# Fitting an antibody Fv to a polar surface of ThiS

The site on the sulfur carrier protein ThiS from Alteromonadaceae posed a problem of mixed chemistry. Small patches of leucine and alanine lay among glutamines, a histidine and charged residues, so a binder had to cover the nonpolar surface while replacing the water around the polar groups.

Target sequence: MINIEFNGQAQSLDAELNIEQLLALHQQAPEGIAVVLNGNIVTRSEWASTKLADQAKVRVFRAIAGG

Starting antibody Fv: VH: QVQLQQSGAELVRAGSSVKMSCKASGYSFSLYSINWVKQRPGQGLEWIGYIIPASSFSSYNEKFKGKTTLTVDRSSSTAYMQLRSLTSEDAAVYFCARLGYKSPTVPLIGFDSWGQGTTLTVSS VL: DIQMTQTTSSLSASLGDRVTISCRASQDINKYLNWYQQKPDGTVKLLIYYASNLQSGVPSRFSGSGSGTDYSLTISNLEHEDIATYFCQQGYDLPWTFGGGTKLEIK

Predicted starting complex, target first:
């Protein structure tokens, strides 16, 4: 079990997840979104190989201003 | 083998609350989010929101904020939806559904398993 | 919100026919378009995901196509069990939205 922060909200995860799995759980289609892990951009090609560590801070947002 | 078993039909008085359940089996409950969908008679389908069993994080369609609360009990692999302040507009069939995905490519594959639905009737 | 439009609300066809059901999105949804079947008893199942991928256990007479804003579901060699209402749904951006449905009847 690890504790992470997703878009400013604390979450306890009872399974080992990578960024790709976290996005799927949060219903995120991959097109047009950006992921920042601990202040660093994680590109789409890196999502499946980037495991979440305890205390990870994840920011997810749509990168293209569509507003 | 993946199954979502929903609780039985409800007849509930207007102004009160109801809580219905969705018991999952045949897969790792924590690894797939549970979505809820409303269908009024002769109407289309409306997405209500989802909950992530691994964290209990939930998010709602704006139309249903304040009306609904989604929860899970991980020990029993069961998701719940509570509806409050019932009116005739809430009379519907409610489905739970699992959002599927394939790990290597992350295309969301839609709601790949559905419960049988719970019919809610609201009496005045 | 992304609006999904199925302009045909009901459709009659004969056994053995090929039918095509259309679905249009209010914006490009990048092939994140799913098709569901709801039988008369109310049960719902996934038929097609990501515009054209056939879900496991679904007969090959079902197929999907499309891109951008325009998508379709084709049912070949219609069988009695295909009597149902068919919904498209976009899975591109929240909130998830469905088309109004197309009810298929066998005449």
């Amino acid at each position: 079990m690890i504790n992470i922060e997703f878009n400013g909200q604390a979450q306890s995860l009872d399974a080992e997840l990578n960024i790709e799995q976290l996005l799927a759980l949060h219903q995120q289609a991959p097109e047009g979104i950006a992921v920042v892990l601990n202040g660093n951009i994680v590109t789409r090609s890196e999502w499946a190989s980037t495991k979440l560590a305890d205390q990870a801070k994840v920011r997810v947002f749509r990168a293209i201003a569509g507003g | 083998q993946v199954q979502l078993q929903q609780s039985g039909a409800e007849l509930v008085r207007a102004g009160s609350s109801v809580k219905m359940s969705c018991k999952a089996s045949g897969y790792s409950f924590s690894l797939y989010s549970i979505n809820w969908v409303k269908q009024r008679p002769g109407q289309g389908l409306e997405w209500i929101g989802y909950i992530i069993p691994a964290s209990s994080f939930s998010s709602y369609n704006e139309k249903f904020k304040g009306k609904t609360t989604l929860t899970v009990d991980r020990s029993s692999s069961t998701a719940y939806m509570q509806l409050r302040s019932l009116t005739s507009e809430d009379a519907a069939v409610y489905f739970c559904a699992r959002l599927g995905y394939k790990s290597p490519t992350v295309p969301l594959i839609g709601f790949d398993s559905w419960g049988q639905g719970t019919t809610l009737t609201v009496s005045s | 919100d992304i609006q999904m439009t199925q302009t045909t609300s009901s459709l009659s066809a004969s056994l053995g026919d090929r039918v095509t059901i259309s679905c249009r999105a209010s914006q490009d949804i990048n092939k994140y378009l799913n098709w569901y079947q709801q039988k008369p008893d109310g049960t719902v199942k996934l038929l097609i995901y990501y515009a054209s991928n056939l879900q496991s256990g679904v007969p090959s007479r079902f197929s999907g196509s499309g891109s951008g804003t325009d998508y379709s579901l084709t049912i070949s060699n219609l069988e009695h069990e295909d009597i149902a209402t068919y919904f498209c749904q976009q899975g591109y951006d929240l909130p998830w939205t469905f088309g109004g449905g197309t009810k298929l009847e066998i005449k």

Every structure and change in binding described here was computed, and none was measured. HC and LC denote the binder's heavy and light chains, each numbered sequentially rather than by an antibody convention. Each design was built on the best one so far, called the reference, and compared with it.

## 1. HC position 106

The first swap was V to Y at position 106 in HC CDR3, where valine had rested against target E20. Predicted affinity rose, and this design became the reference. The tyrosine had no consistent partner at this stage, and LC L94 lost its packing against target Q27, so the contacts did not explain the gain.

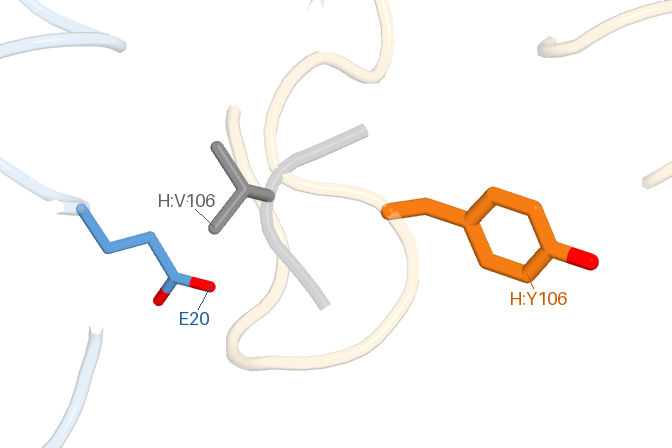
V to Y at HC position 106 beside target E20, with the old side chain gray, the new one orange and the target blue. In every panel, a dashed line is a polar contact in that particular model; some don't hold up in repeat predictions, and the text doesn't count them.

## 2. HC positions 32 and 55

This design combined Y to P at position 32 in HC CDR1 with S to T at position 55 in HC CDR2. The tyrosine had grazed target L25, and the serine had brushed target Q11, S12 and L13. Predicted affinity fell, and neither swap was kept.

HC T55 leaned on target Q11, while HC P32 made no lasting contact. Packing was gained around target L25 and E31 but lost between HC Y50 and target H26. Proline's rigidity or threonine's branching may have shifted the loops.

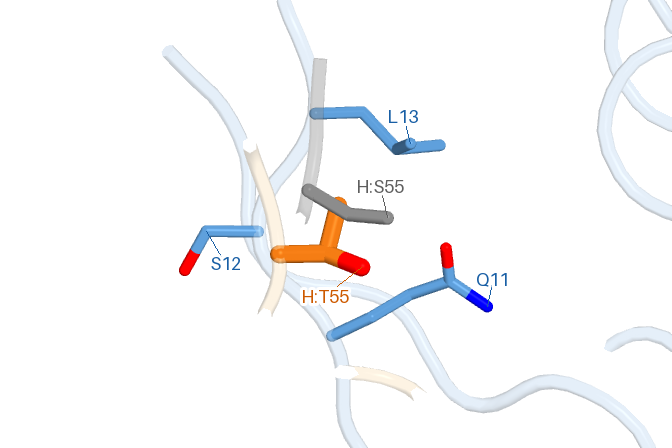
S to T at HC position 55, with target Q11, S12 and L13.

## 3. HC positions 32 and 57, LC position 94

The HC swaps were Y to N at position 32 and F to Y at position 57, joined by L to I at position 94 in LC CDR3. HC F57, in CDR2, had lain against target H26, while HC Y32 and LC L94 had only skimmed target L25 and Q27, respectively. The combination lowered predicted affinity and was dropped.

HC Y57 reached target F6 and Q9 as well as H26, but the other replacements held no contact. LC W96 lost its hydrogen bond to target Q27, which may have outweighed new LC contacts with target A29 and E31.

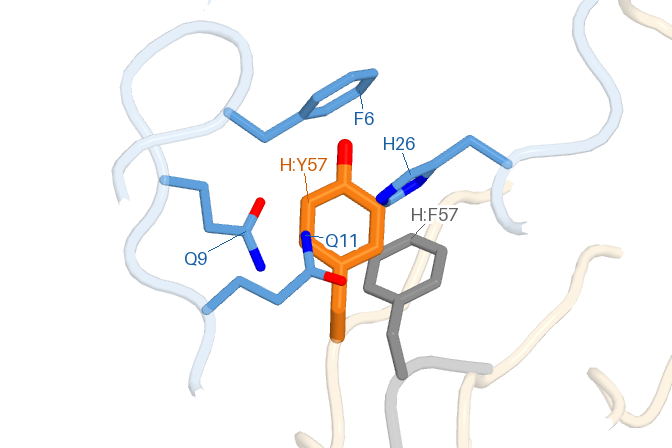
F to Y at HC position 57, with target F6, Q9, Q11 and H26.

## 4. HC position 52

The lone swap was I to F at position 52 in HC CDR2, where isoleucine had sat against target L25 and H26. Predicted affinity fell sharply, leaving the reference unchanged. The complex could not be modelled reliably. A plausible inference was that the rigid ring needed more room than this spot offered.

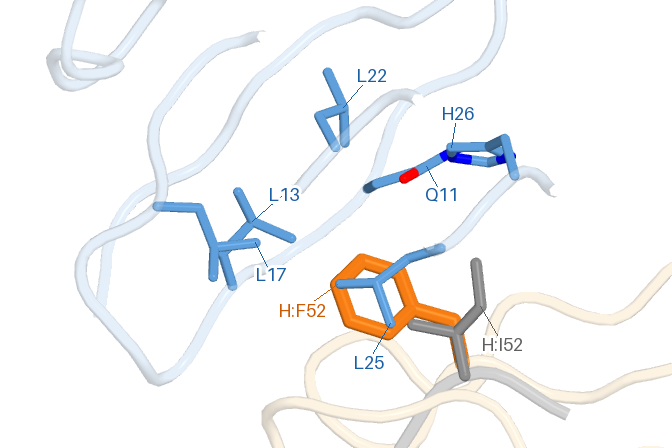
I to F at HC position 52, with target Q11, L13, L17, L22, L25 and H26.

## 5. HC position 108

In HC CDR3, L to Y at position 108 replaced a leucine that had covered target A24, Q27 and A29. A large fall in predicted affinity followed, and leucine stayed. No dependable binding arrangement emerged, perhaps because the longer, hydroxyl-tipped ring could not fit against these small alanines.

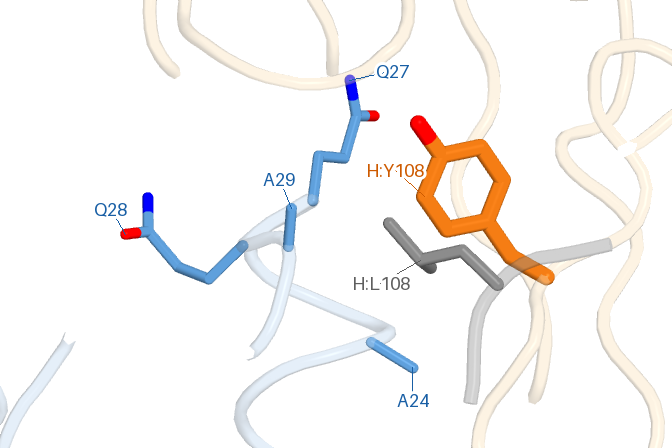
L to Y at HC position 108, with target A24, Q27, Q28 and A29.

## 6. HC position 54, LC position 30

A to V at position 54 in HC CDR2 came with N to S at position 30 in LC CDR1. The alanine had just reached target S12, L13 and D14, and the asparagine had no regular partner. The pair raised predicted affinity, and both swaps entered the reference.

HC V54 nestled against target L13, D14 and A15 and formed a backbone-to-backbone hydrogen bond with D14. LC S30 remained unengaged. Valine's added nonpolar surface was the likelier contributor, although it was never tested alone.

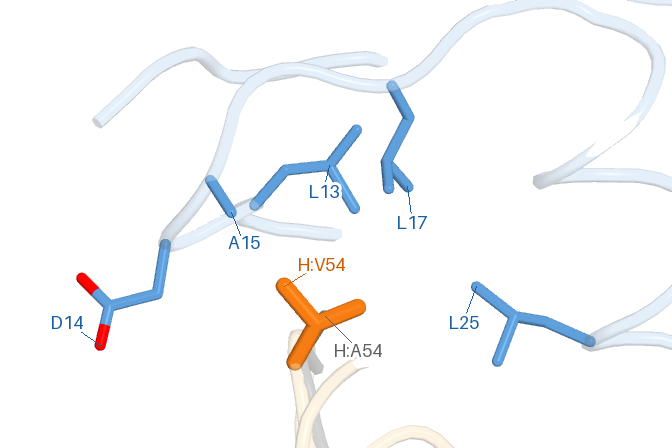
A to V at HC position 54, with target L13, D14, A15, L17 and L25.

## 7. HC positions 50, 103 and 108

The swaps were Y to T at position 50 in HC CDR2, plus S to Q at position 103 and L to N at position 108 in HC CDR3. Tyrosine had contacted target H26 and Q27, serine had hydrogen-bonded to target E20, and leucine had met target A24. Predicted affinity fell steeply, and the design was set aside.

The binder could not be placed with confidence. Removing both an aromatic and an aliphatic surface probably weakened packing, but the individual effects were inseparable.

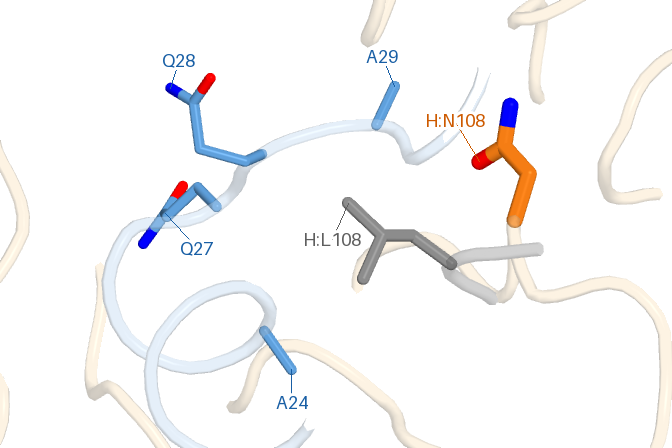
L to N at HC position 108, overlaid on the earlier design's pose, with target A24, Q27, Q28 and A29.

## 8. LC position 29

I to V at position 29 shortened an LC CDR1 residue that had no persistent target contact. Predicted affinity was essentially unchanged, and the reference kept isoleucine. Valine also stayed clear of the target, consistent with a conservative change outside the interface.

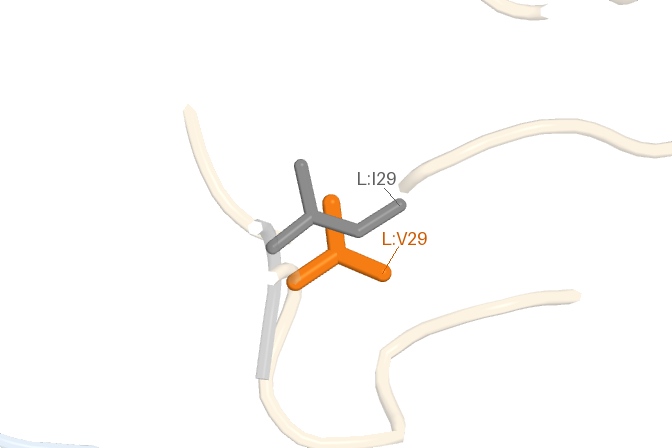
I to V at LC position 29, with no target residue near enough to draw.

## 9. HC position 35

N to S at position 35 in HC CDR1 replaced an amide that had hydrogen-bonded to target Q27. The result was a fall in predicted affinity, so asparagine remained.

Serine still bonded to target Q27. HC S33 gained contacts with target L25 and LC S30 met target E31, while HC Y101 left target Q21. The shorter side chain may have preserved the bond only through a less favorable fit nearby.

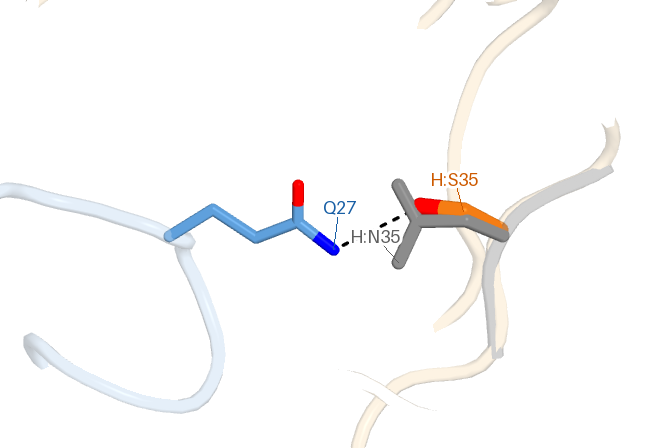
N to S at HC position 35, with target Q27.

## 10. HC position 35, LC position 92

N to R at position 35 in the HC accompanied Y to F at position 92 in LC CDR3. The asparagine had bonded to target Q27, and the tyrosine had held target R62 through packing and a backbone hydrogen bond. Predicted affinity fell a long way, and the reference stood.

HC R35 bonded to target Q27, but HC S33 and Y50 lost their contacts with that glutamine, and S33 engaged target L25 instead. LC F92 retained only the packing against target R62. Crowding by arginine was a reasonable explanation, though this pairing could not establish it.

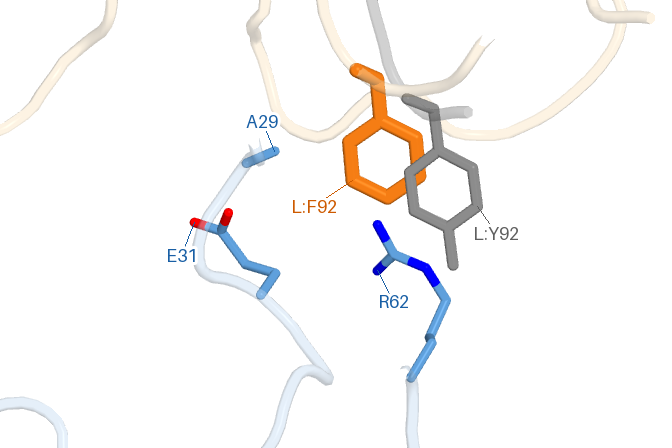
Y to F at LC position 92, with target A29, E31 and R62.

## 11. HC position 30

S to W at position 30 in HC CDR1 enlarged a residue that had lightly touched target L25. Predicted affinity fell, and serine was retained. Tryptophan lay against target A15, while target R62 gained a hydrogen bond from LC Y92 and a salt bridge with LC D93. These added contacts left the decline unexplained.

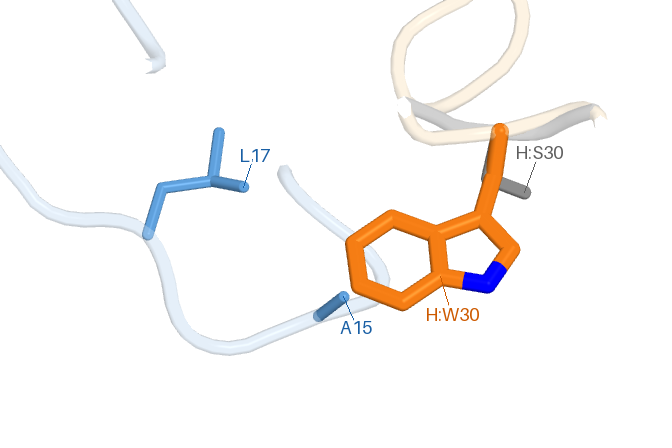
S to W at HC position 30, with target A15 and L17.

## 12. HC position 52, LC position 92

I to A at position 52 in the HC was paired with Y to F at position 92 in the LC. Isoleucine had contacted target L25 and H26, and tyrosine had made packing and backbone contacts with target R62. Predicted affinity rose, making this the new reference.

HC A52 touched only target L25, and LC F92 merely grazed target A29 and E31. However, HC S33 now packed against target L25, and HC V54 against L17 and L25. A smaller residue at HC position 52 may have let its neighbors settle closer, which would also fit the poor result with phenylalanine there. Neither swap was isolated, but the tolerance of LC F92 here cast further suspicion on the arginine in design 10.

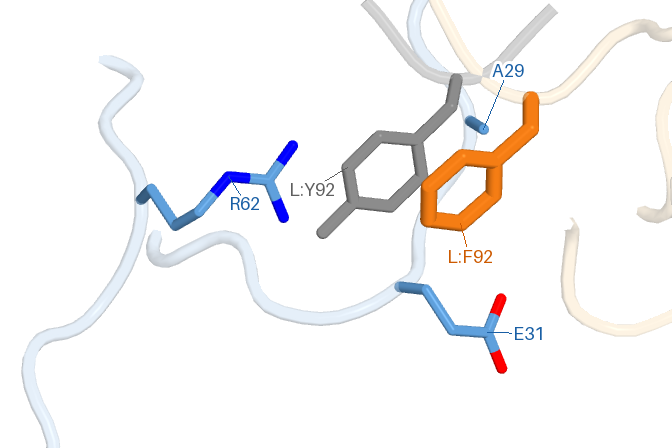
Y to F at LC position 92, shown beside target A29, E31 and R62.

## 13. HC positions 33 and 99

This design joined S to R at position 33 in HC CDR1 with L to A at position 99 in HC CDR3. Serine had touched target L25 and hydrogen-bonded to target Q27, which the leucine had also flanked. Predicted affinity fell heavily, and both swaps were discarded.

No trustworthy bound structure resulted. Arginine may have overfilled the space around target Q27, alanine may have left a gap beside it, or both.

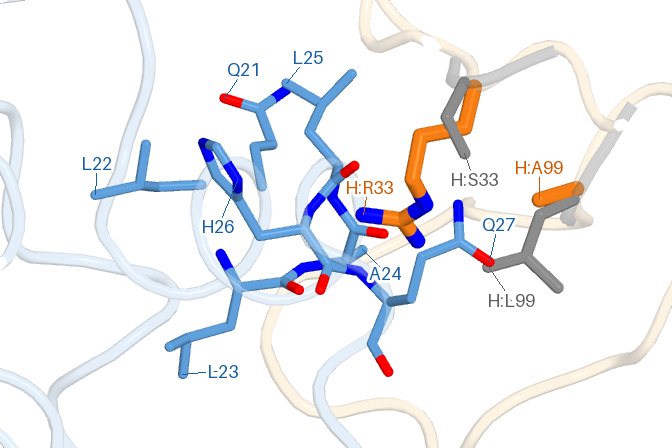
S to R at HC position 33 and L to A at HC position 99, overlaid on the earlier design's pose, with target Q21 through Q27.

## 14. HC position 55

S to N at position 55 in HC CDR2 altered a residue that by now rested on target Q11. The swap brought a large fall in predicted affinity and was not kept.

Asparagine hydrogen-bonded to target Q11, but HC F57 lost that glutamine, HC Y50 lost its bond to target H26, and HC S33 left target L25. As with threonine in design 2, extra bulk here may have disturbed neighboring contacts.

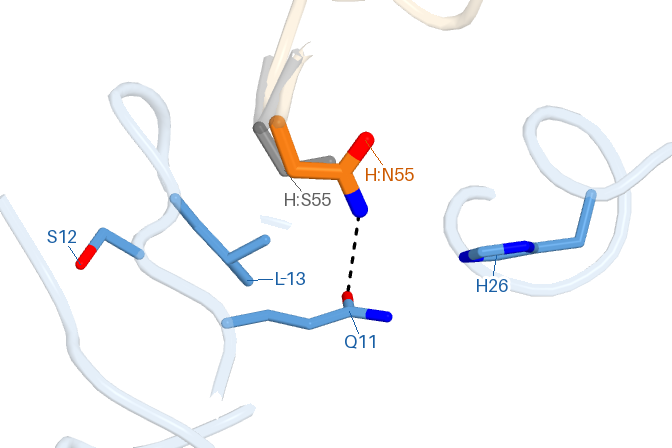
S to N at HC position 55, with target Q11, S12, L13 and H26.

## 15. HC position 99, LC positions 32 and 96

L to F at position 99 in the HC came with Y to N at position 32 in LC CDR1 and W to L at position 96 in LC CDR3. Leucine and tryptophan had flanked target Q27, with tryptophan also hydrogen-bonding to it. Tyrosine had covered target A29, P30 and E31 and bonded to E31. Together the swaps raised predicted affinity, and all were kept.

HC F99 lay against target Q27, LC L96 only brushed it, and LC N32 preserved the bond to target E31. LC Y50 gained a hydrogen bond to E31, and LC F92 a backbone bond to target R62. HC S33 moved its bond from target Q27 to the L25 backbone, while HC V54 and R74 lost some packing. Growth at HC position 99 may have complemented shrinkage at LC position 96, but no single swap could be credited.

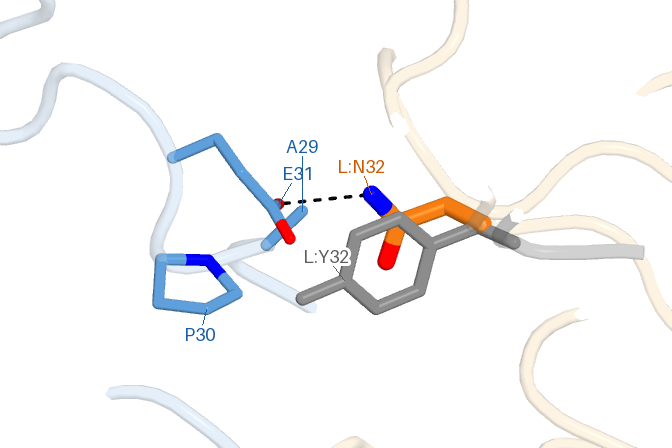
Y to N at LC position 32, with target A29, P30 and E31.

## The resulting Fv and the site's preferences

Design 15 was the best overall, with predicted affinity far above the start and a confidently modelled interface. It carried HC A52, V54, F99 and Y106, and LC S30, N32, F92 and L96. In this structure, HC Y106 contacted target E20 and P30 and hydrogen-bonded to the Q28 backbone.

Final sequence: VH: QVQLQQSGAELVRAGSSVKMSCKASGYSFSLYSINWVKQRPGQGLEWIGYIAPVSSFSSYNEKFKGKTTLTVDRSSSTAYMQLRSLTSEDAAVYFCARFGYKSPTYPLIGFDSWGQGTTLTVSS VL: DIQMTQTTSSLSASLGDRVTISCRASQDISKNLNWYQQKPDGTVKLLIYYASNLQSGVPSRFSGSGSGTDYSLTISNLEHEDIATYFCQQGFDLPLTFGGGTKLEIK

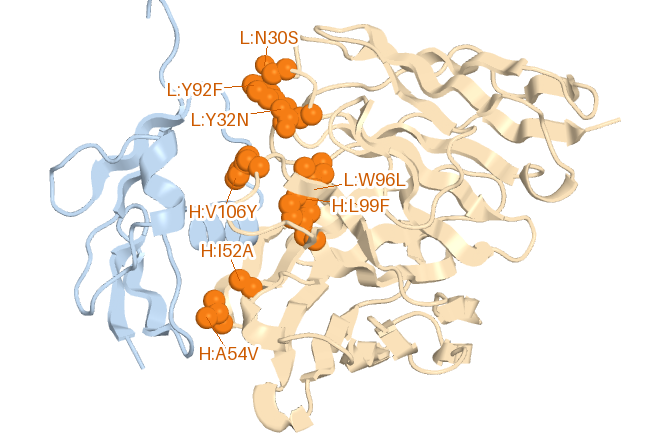
The whole final complex, with the target pale blue, the binder pale orange and side chains that differ from the start as orange spheres.

The predictions favored a close fit around target A24 through Q27. Target Q27 was served by an amide at HC position 35 and aromatic rings at HC positions 50 and 99, while HC Y101 and L108 covered target A24. Small residues were preferred at HC positions 33, 52 and 55, alongside a compact hydrophobe at HC position 54 against target L13, D14, A15 and L17. Polar partners met the surrounding charges: HC S30 and framework R74 for target D14, LC N32 and Y50 for target E31, and LC D93 for target R62.

The predictions disfavored large rings at HC positions 30, 52 and 108, serine at HC position 35 and asparagine at HC position 55. Combinations that placed arginine beside target Q27 or stripped the packing from HC positions 50 and 108 also fared badly. An added contact did not guarantee higher predicted affinity, particularly when neighboring contacts were lost with it.